# Reshaping a minibinder's interface with a coral C-type lectin domain

The starting design was a 72-residue minibinder that laid four strands and an acidic N-terminal loop against its target, a C-type lectin domain-containing protein from Pocilloporidae. Nothing was measured in a laboratory: all structures and outcomes were computed.

Target sequence: MELPGTECQATCFKNSSYIFSKSGRKWYQNRHVCYKQGGDLVSIETQEEWQFISHEIQKRGTSNTSAWHIGLRKRDGDWTWSSGENLSISKWRDSQPDGNDSCAEMSKNGGLFNGISRYDKNAFICEMPGSKITFQP

Starting binder sequence: QDDDEDIEFVGEFTLEGNYVLVNLSKKGNYHIYIKYKGRIHELVVPESVFSSADDILQAVKDKVREYLKENQ

Co-folded model of the target and the binder:
């Protein structure tokens, strides 16, 4: 994801635009960055959205960047999206999440979700309402 | 801005149907984000404002209530 003061490139799907970072920090630090861009860490609420994002991260993955923080975390004992919606499509990797995990990431390998510590660092995906977006064919 | 780069998560809550996220920067500023009427509102409050508070999240809730009333 590009910071203010550089040319921002966004990928769009339906009524949202998305930014896929190349690197990142801890989960709540990445969420803060998304908030400053007018969005939040991505909420993946439909199979179609999951397929779109899975395809995008597979294209963007490298040996150094293979997973992205997403807007899924435990709140009051339940896994909920940053949008406030409950987890409705389960894409957890086998044996995930672990009992101590509090946040989640999405792997380029199969688009599966892993539970993580909120202190783990990784790339991240922001989702913004489609009010100011730049299309790149 | 450098103040936004080194934040720590403090807490989150819902107040009057509005989601609130509270972070603290290394420079000693609370960044209070309020999802209100489809937008994200930000309050930046120096840590000293809450220096006598026993419960930081309750003090933030009081500040957010004040903000919401002023911005109806």
């Amino acid at each position: 994801m590009e910071l203010p003061g550089t040319e921002c490139q966004a990928t769009c799907f339906k009524n949202s635009s998305y930014i896929f970072s190349k690197s990142g920090r801890k989960w709540y630090q990445n969420r803060h960055v998304c908030y400053k861009q007018g969005g939040d860490l991505v909420s993946i609420e439909t199979q179609e959205e999951w397929q779109f994002i899975s395809h995008e991260i597979q294209k963007r993955g490298t040996s150094n960047t293979s997973a992205w923080h997403i807007g899924l975390r435990k709140r009051d004992g339940d896994w909920t999206w940053s949008s406030g919606e409950n987890l409705s499509i389960s894409k957890w990797r086998d044996s995930q999440p672990d009992g101590n995990d509090s946040c989640a990431e999405m792997s380029k390998n199969g688009g599966l979700f892993n539970g993580i510590s909120r202190y783990d660092k990784n790339a991240f995906i922001c989702e913004m309402p489609g009010s100011k977006i730049t299309f790149q064919p | 801005q450098d103040d936004d780069e080194d934040i720590e998560f403090v807490g989150e809550f819902t107040l009057e149907g509005n989601y609130v996220l509270v972070n603290l920067s290394k420079k000693g500023n609370y960044h209070i984000y309020i999802k209100y009427k489809g937008r994200i509102h930000e309050l930046v409050v120096p840590e000293s404002v809450f220096s006598s508070a026993d419960d930081i999240l309750q003090a933030v809730k009081d500040k957010v209530r004040e903000y919401l009333k002023e911005n109806q």

The binder's I7, F9, L21, H31, Y33 and I40 covered a helical face formed by the target's Y28, Q29, H32 and Y35. Around it, salt bridges joined binder E12 to target R31 and R73, binder D4 and E42 to target K36, and binder K35 to target D40. Each design was made from, and compared with, the best so far, called the parent sequence. All swaps were in the binder.

## I7M and E12D

The predicted grip of the I7M/E12D variant loosened greatly, and no reliable bound arrangement emerged. Binder I7 had rested against target Q29 and H32, while E12 had hydrogen-bonded to target Y28 besides bridging the two arginines. Aspartate may have been too short for that role, although neither swap was tested alone.

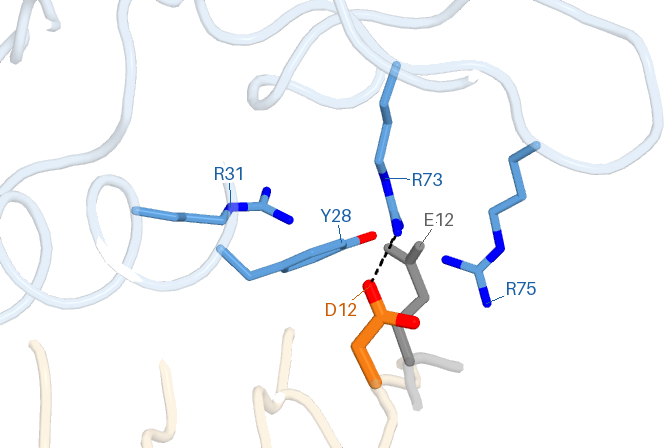
E12D beside target Y28, R31, R73 and R75, with the old side chain gray, the new one orange and target residues blue. Only one of the repeated predictions is pictured each time, with dashes for its possible hydrogen bonds; only those that persist from model to model count as bonds in the text.

## E12Y and T14D

With E12Y and T14D, computed target engagement was sharply reduced, and the binder could not be placed with confidence. Tyrosine removed the charge facing the arginines, and aspartate replaced a threonine hydrogen-bonded to target R75. Either could have been responsible.

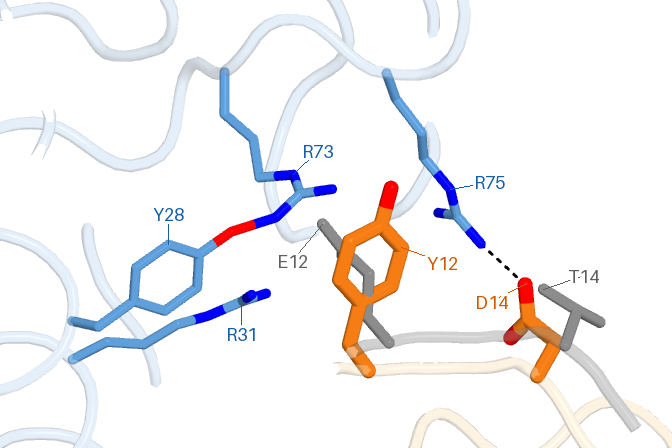
E12Y and T14D near target Y28, R31, R73 and R75.

## E12N and I40V

With E12N and I40V installed, the design was predicted to be a far inferior binder, again without a dependable pose. Asparagine cannot form salt bridges, and valine shortened a side chain lying against target Y35. All the designs that had lost their pose lacked binder E12, suggesting that both its charge and its reach mattered.

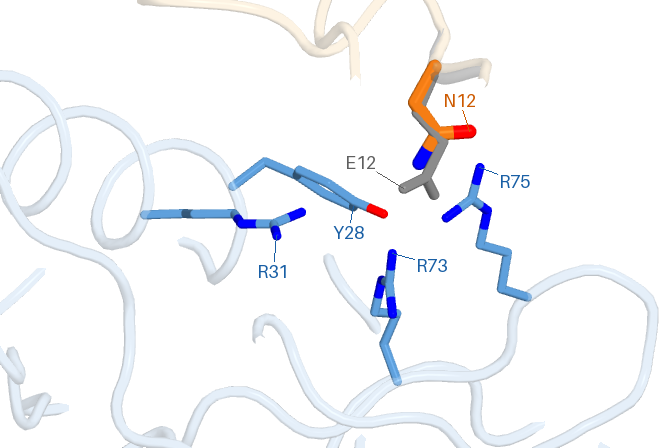
E12N laid onto the earlier design's pose, with target Y28, R31, R73 and R75.

## Y19W and I40V

Y19W with I40V was predicted to be strongly detrimental to binding. Binder Y19 had leaned on target R31 and R75 and hydrogen-bonded to the former. Tryptophan instead touched target R75 and G84, and binder T14 lost its hydrogen bond. Since valine still met target Y35, the cost plausibly arose around the arginines.

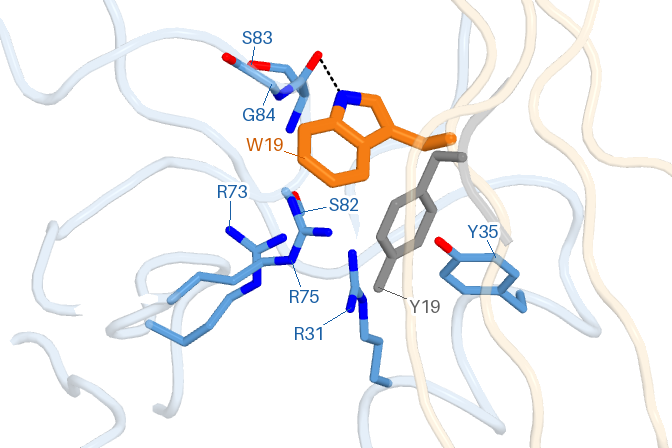
Y19W among target R31, Y35, R73, R75 and G84.

## E5S and I40Y

The modelled grip of the E5S/I40Y variant loosened. Serine gave up a backbone hydrogen bond to target R25. Tyrosine stayed against target Y35 and hydrogen-bonded to target D40, but binder K35 lost its packing and salt bridge with those residues, perhaps displaced by the ring.

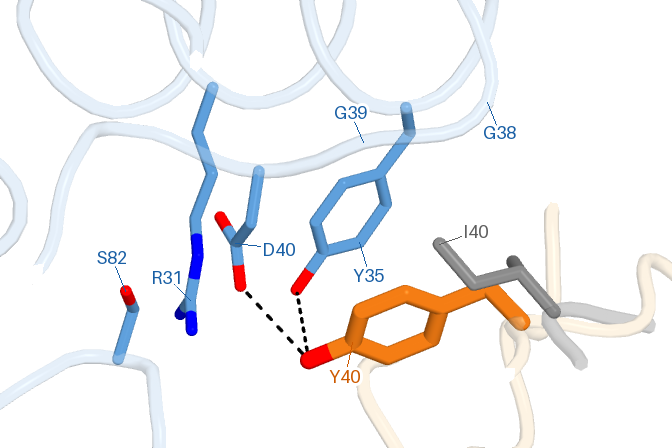
I40Y beside target Y35, G38, G39 and D40.

## Y33M

Y33M improved predicted target engagement and entered the parent sequence. Methionine surrendered a hydrogen bond to target H32 but still nestled against it and target Y35, while binder E12, Y19 and K35 gained packing. A flexible nonpolar chain may have let the sheet settle more closely over these rings.

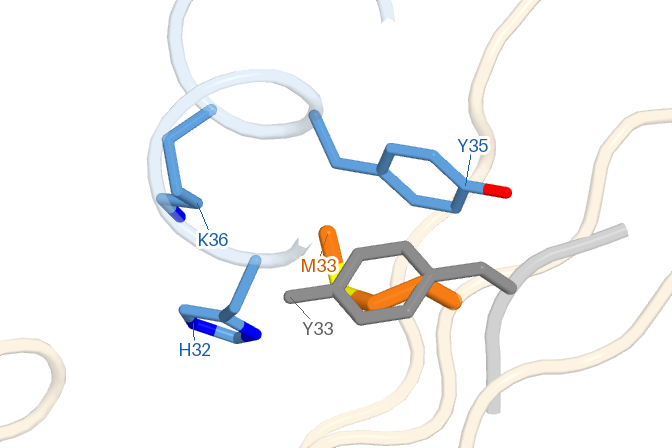
Y33M against target H32, Y35 and K36.

## F9I

Carrying F9I, the design was expected to be a much poorer binder. Isoleucine still touched target Y28, but target R31 lost its salt bridge with binder E12 and its packing with binder L21. A branched side chain was probably a poor substitute for the flat ring, with effects spreading to its neighbours.

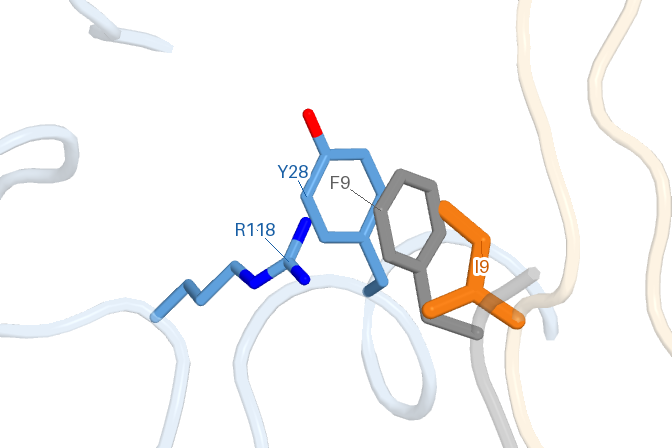
F9I near target Y28 and R118.

## D6I and N23Q

D6I with N23Q was predicted to benefit binding, and both were carried forward. Binder D6 had only grazed the target, whereas isoleucine lay against target Q29 and H32 and made a backbone hydrogen bond to the former. Position 23 exchanged a hydrogen bond to target H32 for one to the backbone of target Y28, also packing against that residue. These gains apparently outweighed contacts lost by binder D4, though the credit could not be divided.

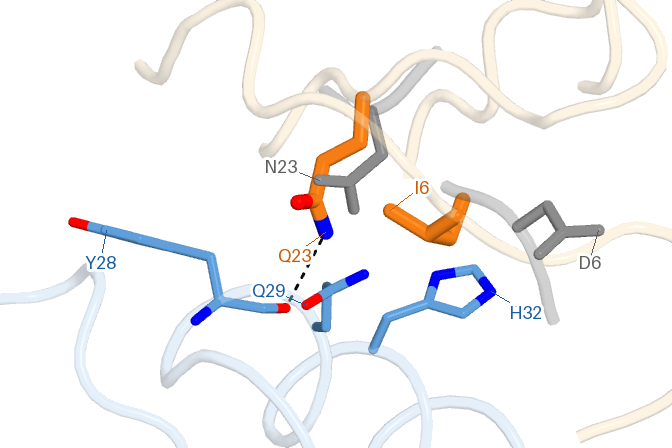
N23Q and D6I beside target Y28, Q29 and H32.

## F9N and R39M

The computed grip of the F9N/R39M variant slackened greatly, and the pose shifted. Binder F9 now touched target Y28 and R118, but asparagine kept only the tyrosine contact, and binder E12 and Y19 lost hydrogen bonds. Binder R39 had scarcely reached the target, making the missing ring the likelier cause.

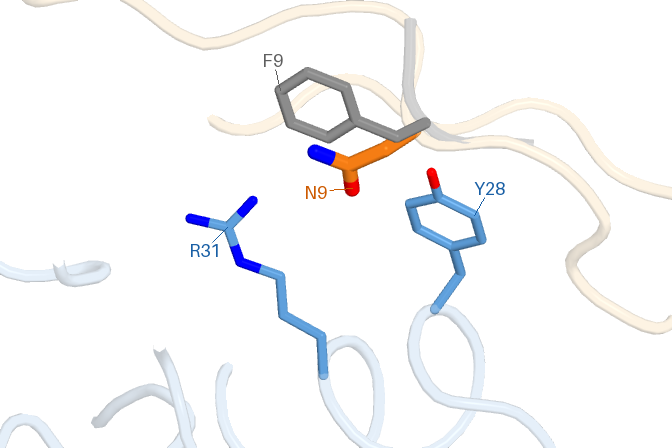
F9N near target Y28 and R31, with the old binder laid onto the new pose.

## E5D, Y19D, H31S and R39Y

Together, these swaps reduced modelled target engagement. Neither aspartate held a steady contact, so position 5 lost its salt bridge to target R25, and position 19 its hold on target R31, Y35 and R75. Serine merely brushed target H32. The new tyrosine's contact with target T134 seemingly could not compensate for the shortened side chains.

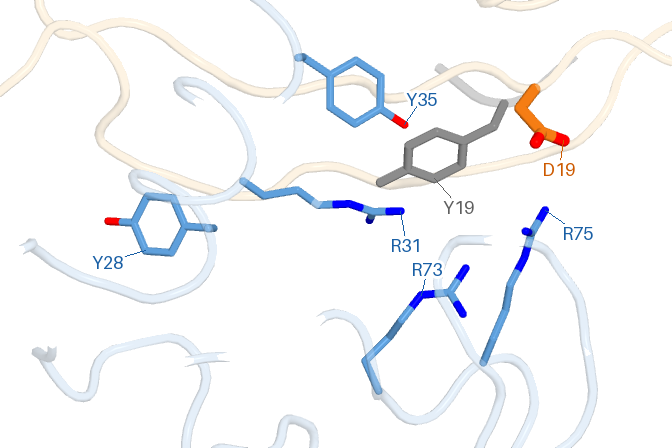
Y19D with target Y28, R31, Y35, R73 and R75.

## I6S and F9M

With I6S and F9M in place, the design was predicted to be an inferior binder. Serine relinquished isoleucine's hold on target Q29 and H32, while methionine reached target Y28 but not R118. Binder Q23 also let go of target Y28. Binder D4 regained its earlier contacts, apparently to insufficient effect.

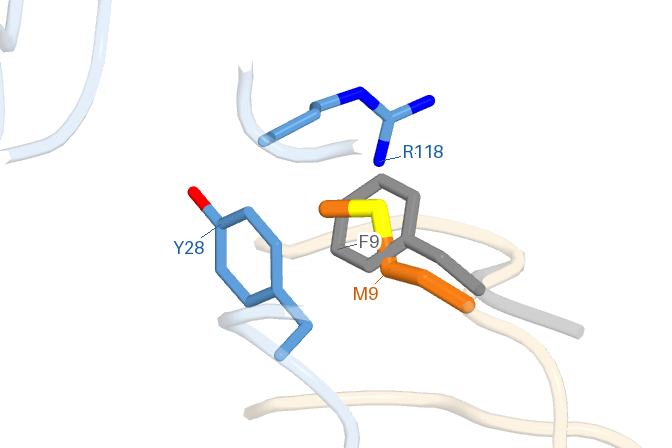
F9M beside target Y28 and R118.

## F9E, Y19R, L21F and I40N

This combination was computed to be beneficial for binding, and all four swaps joined the parent sequence. In a shifted pose, binder E9 still lay against target Y28 and added salt bridges to target R73 and R118. Charge pairing, unavailable to isoleucine, asparagine or methionine, may have made the ring dispensable.

Binder N40 hydrogen-bonded to the backbone of target Y35 and G39, and binder F21 covered target R31 and Y35. Binder R19 abandoned the tyrosine's contacts and touched only target G84. No single swap could be credited.

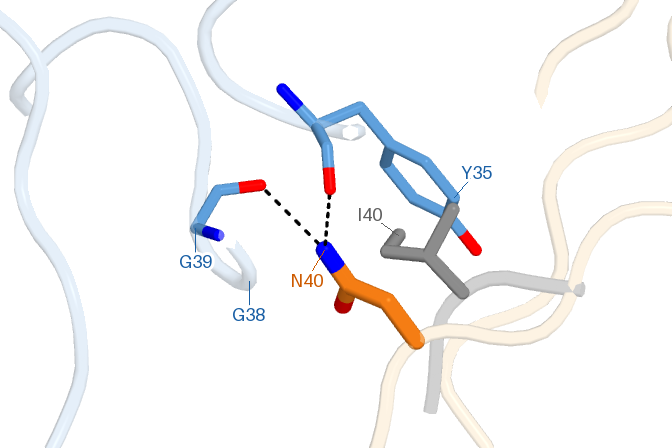
I40N beside target Y35, G38 and G39.

## G11D and R19M

The predicted grip of the G11D/R19M variant neither tightened nor loosened appreciably, so the parent sequence stayed. Aspartate found no steady partner, and methionine lay against target S83 and G84, near where arginine had been. Position 19 thus seemed not to need a positive charge.

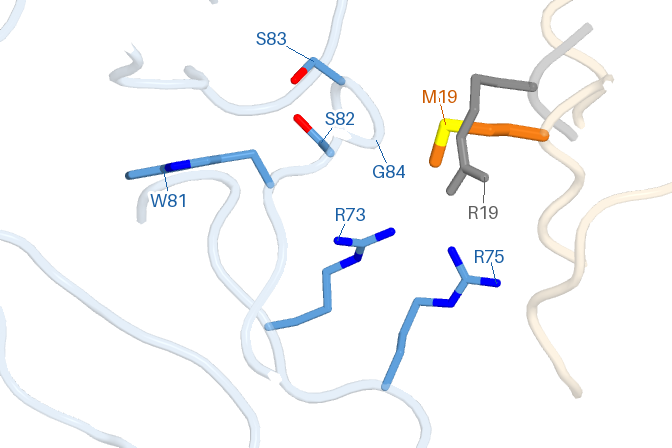
R19M near target R73, R75, S83 and G84.

## G38Q

G38Q left computed target engagement comparable to that of the parent sequence and was not retained. Neither glycine nor glutamine made a lasting target contact from this loop, which probably explained the indifference.

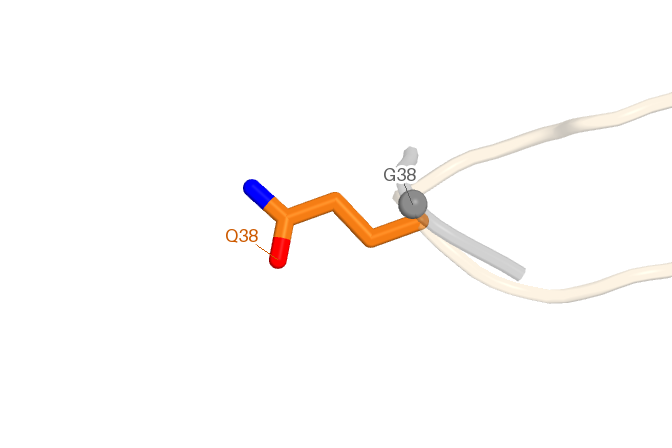
G38Q, with no target residue close enough to be drawn.

## I6D and Q23T

With I6D and Q23T installed, the design was modelled as a far weaker binder. Aspartate lost isoleucine's packing against target Y28 and H32 and its backbone hydrogen bond to target Q29. Threonine no longer reached the backbone of target Y28. Binder E5, I7 and E8 also lost polar contacts, suggesting that the whole N-terminal segment had been unseated.

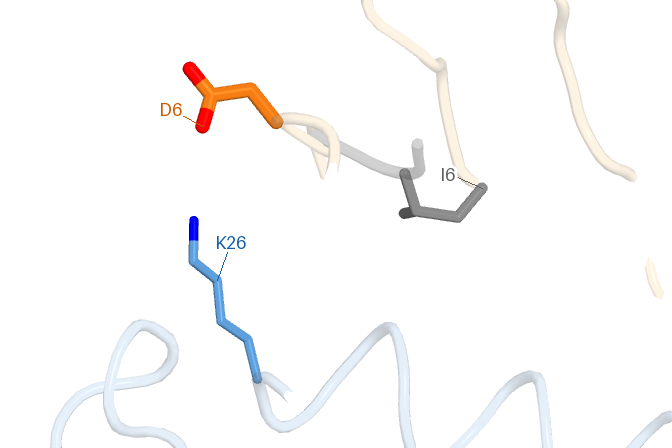
I6D near target K26, with the old binder laid onto the new pose.

## F21I

F21I was predicted to be roughly neutral for binding and was not kept. Isoleucine retained contact with target R31 but not Y35, while binder E9 traded salt bridges with target R73 and R118 for one with R31. The clustered arginines may have offered interchangeable partners.

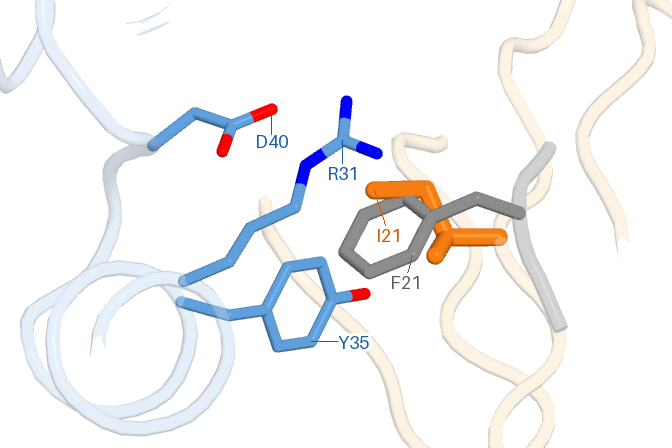
F21I beside target R31, Y35 and D40.

## The final design and the target's preferences

The best design carried D6I, F9E, Y19R, L21F, N23Q, Y33M and I40N, and was predicted to bind far better than the start.

Final binder sequence: QDDDEIIEEVGEFTLEGNRVFVQLSKKGNYHIMIKYKGRNHELVVPESVFSSADDILQAVKDKVREYLKENQ

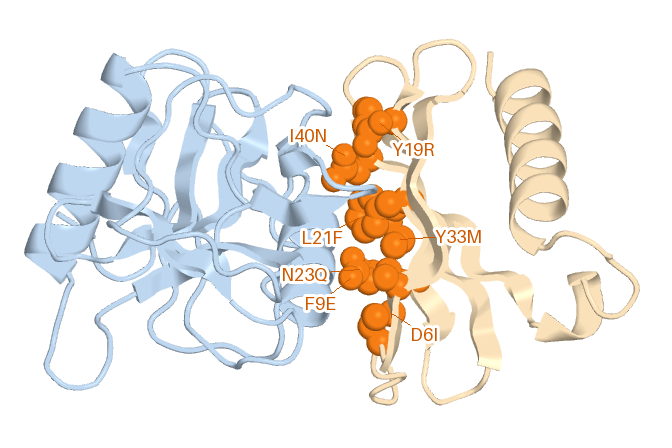
The final complex, with the target pale blue, the binder pale orange and side chains that differ from the start as orange spheres.

The predictions favored nonpolar cover for the target's Y28, H32 and Y35, supplied by binder I6, M33 and F21, although isoleucine served about equally at position 21. They favored glutamate facing the target's arginines, most consistently at binder position 12, and also at position 9 when introduced with its companion swaps. The amides of binder Q23 and N40 hydrogen-bonded to the target's backbone, though neither was tested alone, and binder E42 paired with target K36.

The predictions disfavored designs that replaced binder E12, put small polar residues at position 6, or exchanged the ring at position 9 for an uncharged, nonaromatic side chain. Binder position 38 appeared to leave room for variation, as did positions 11 and 19 in the final pose.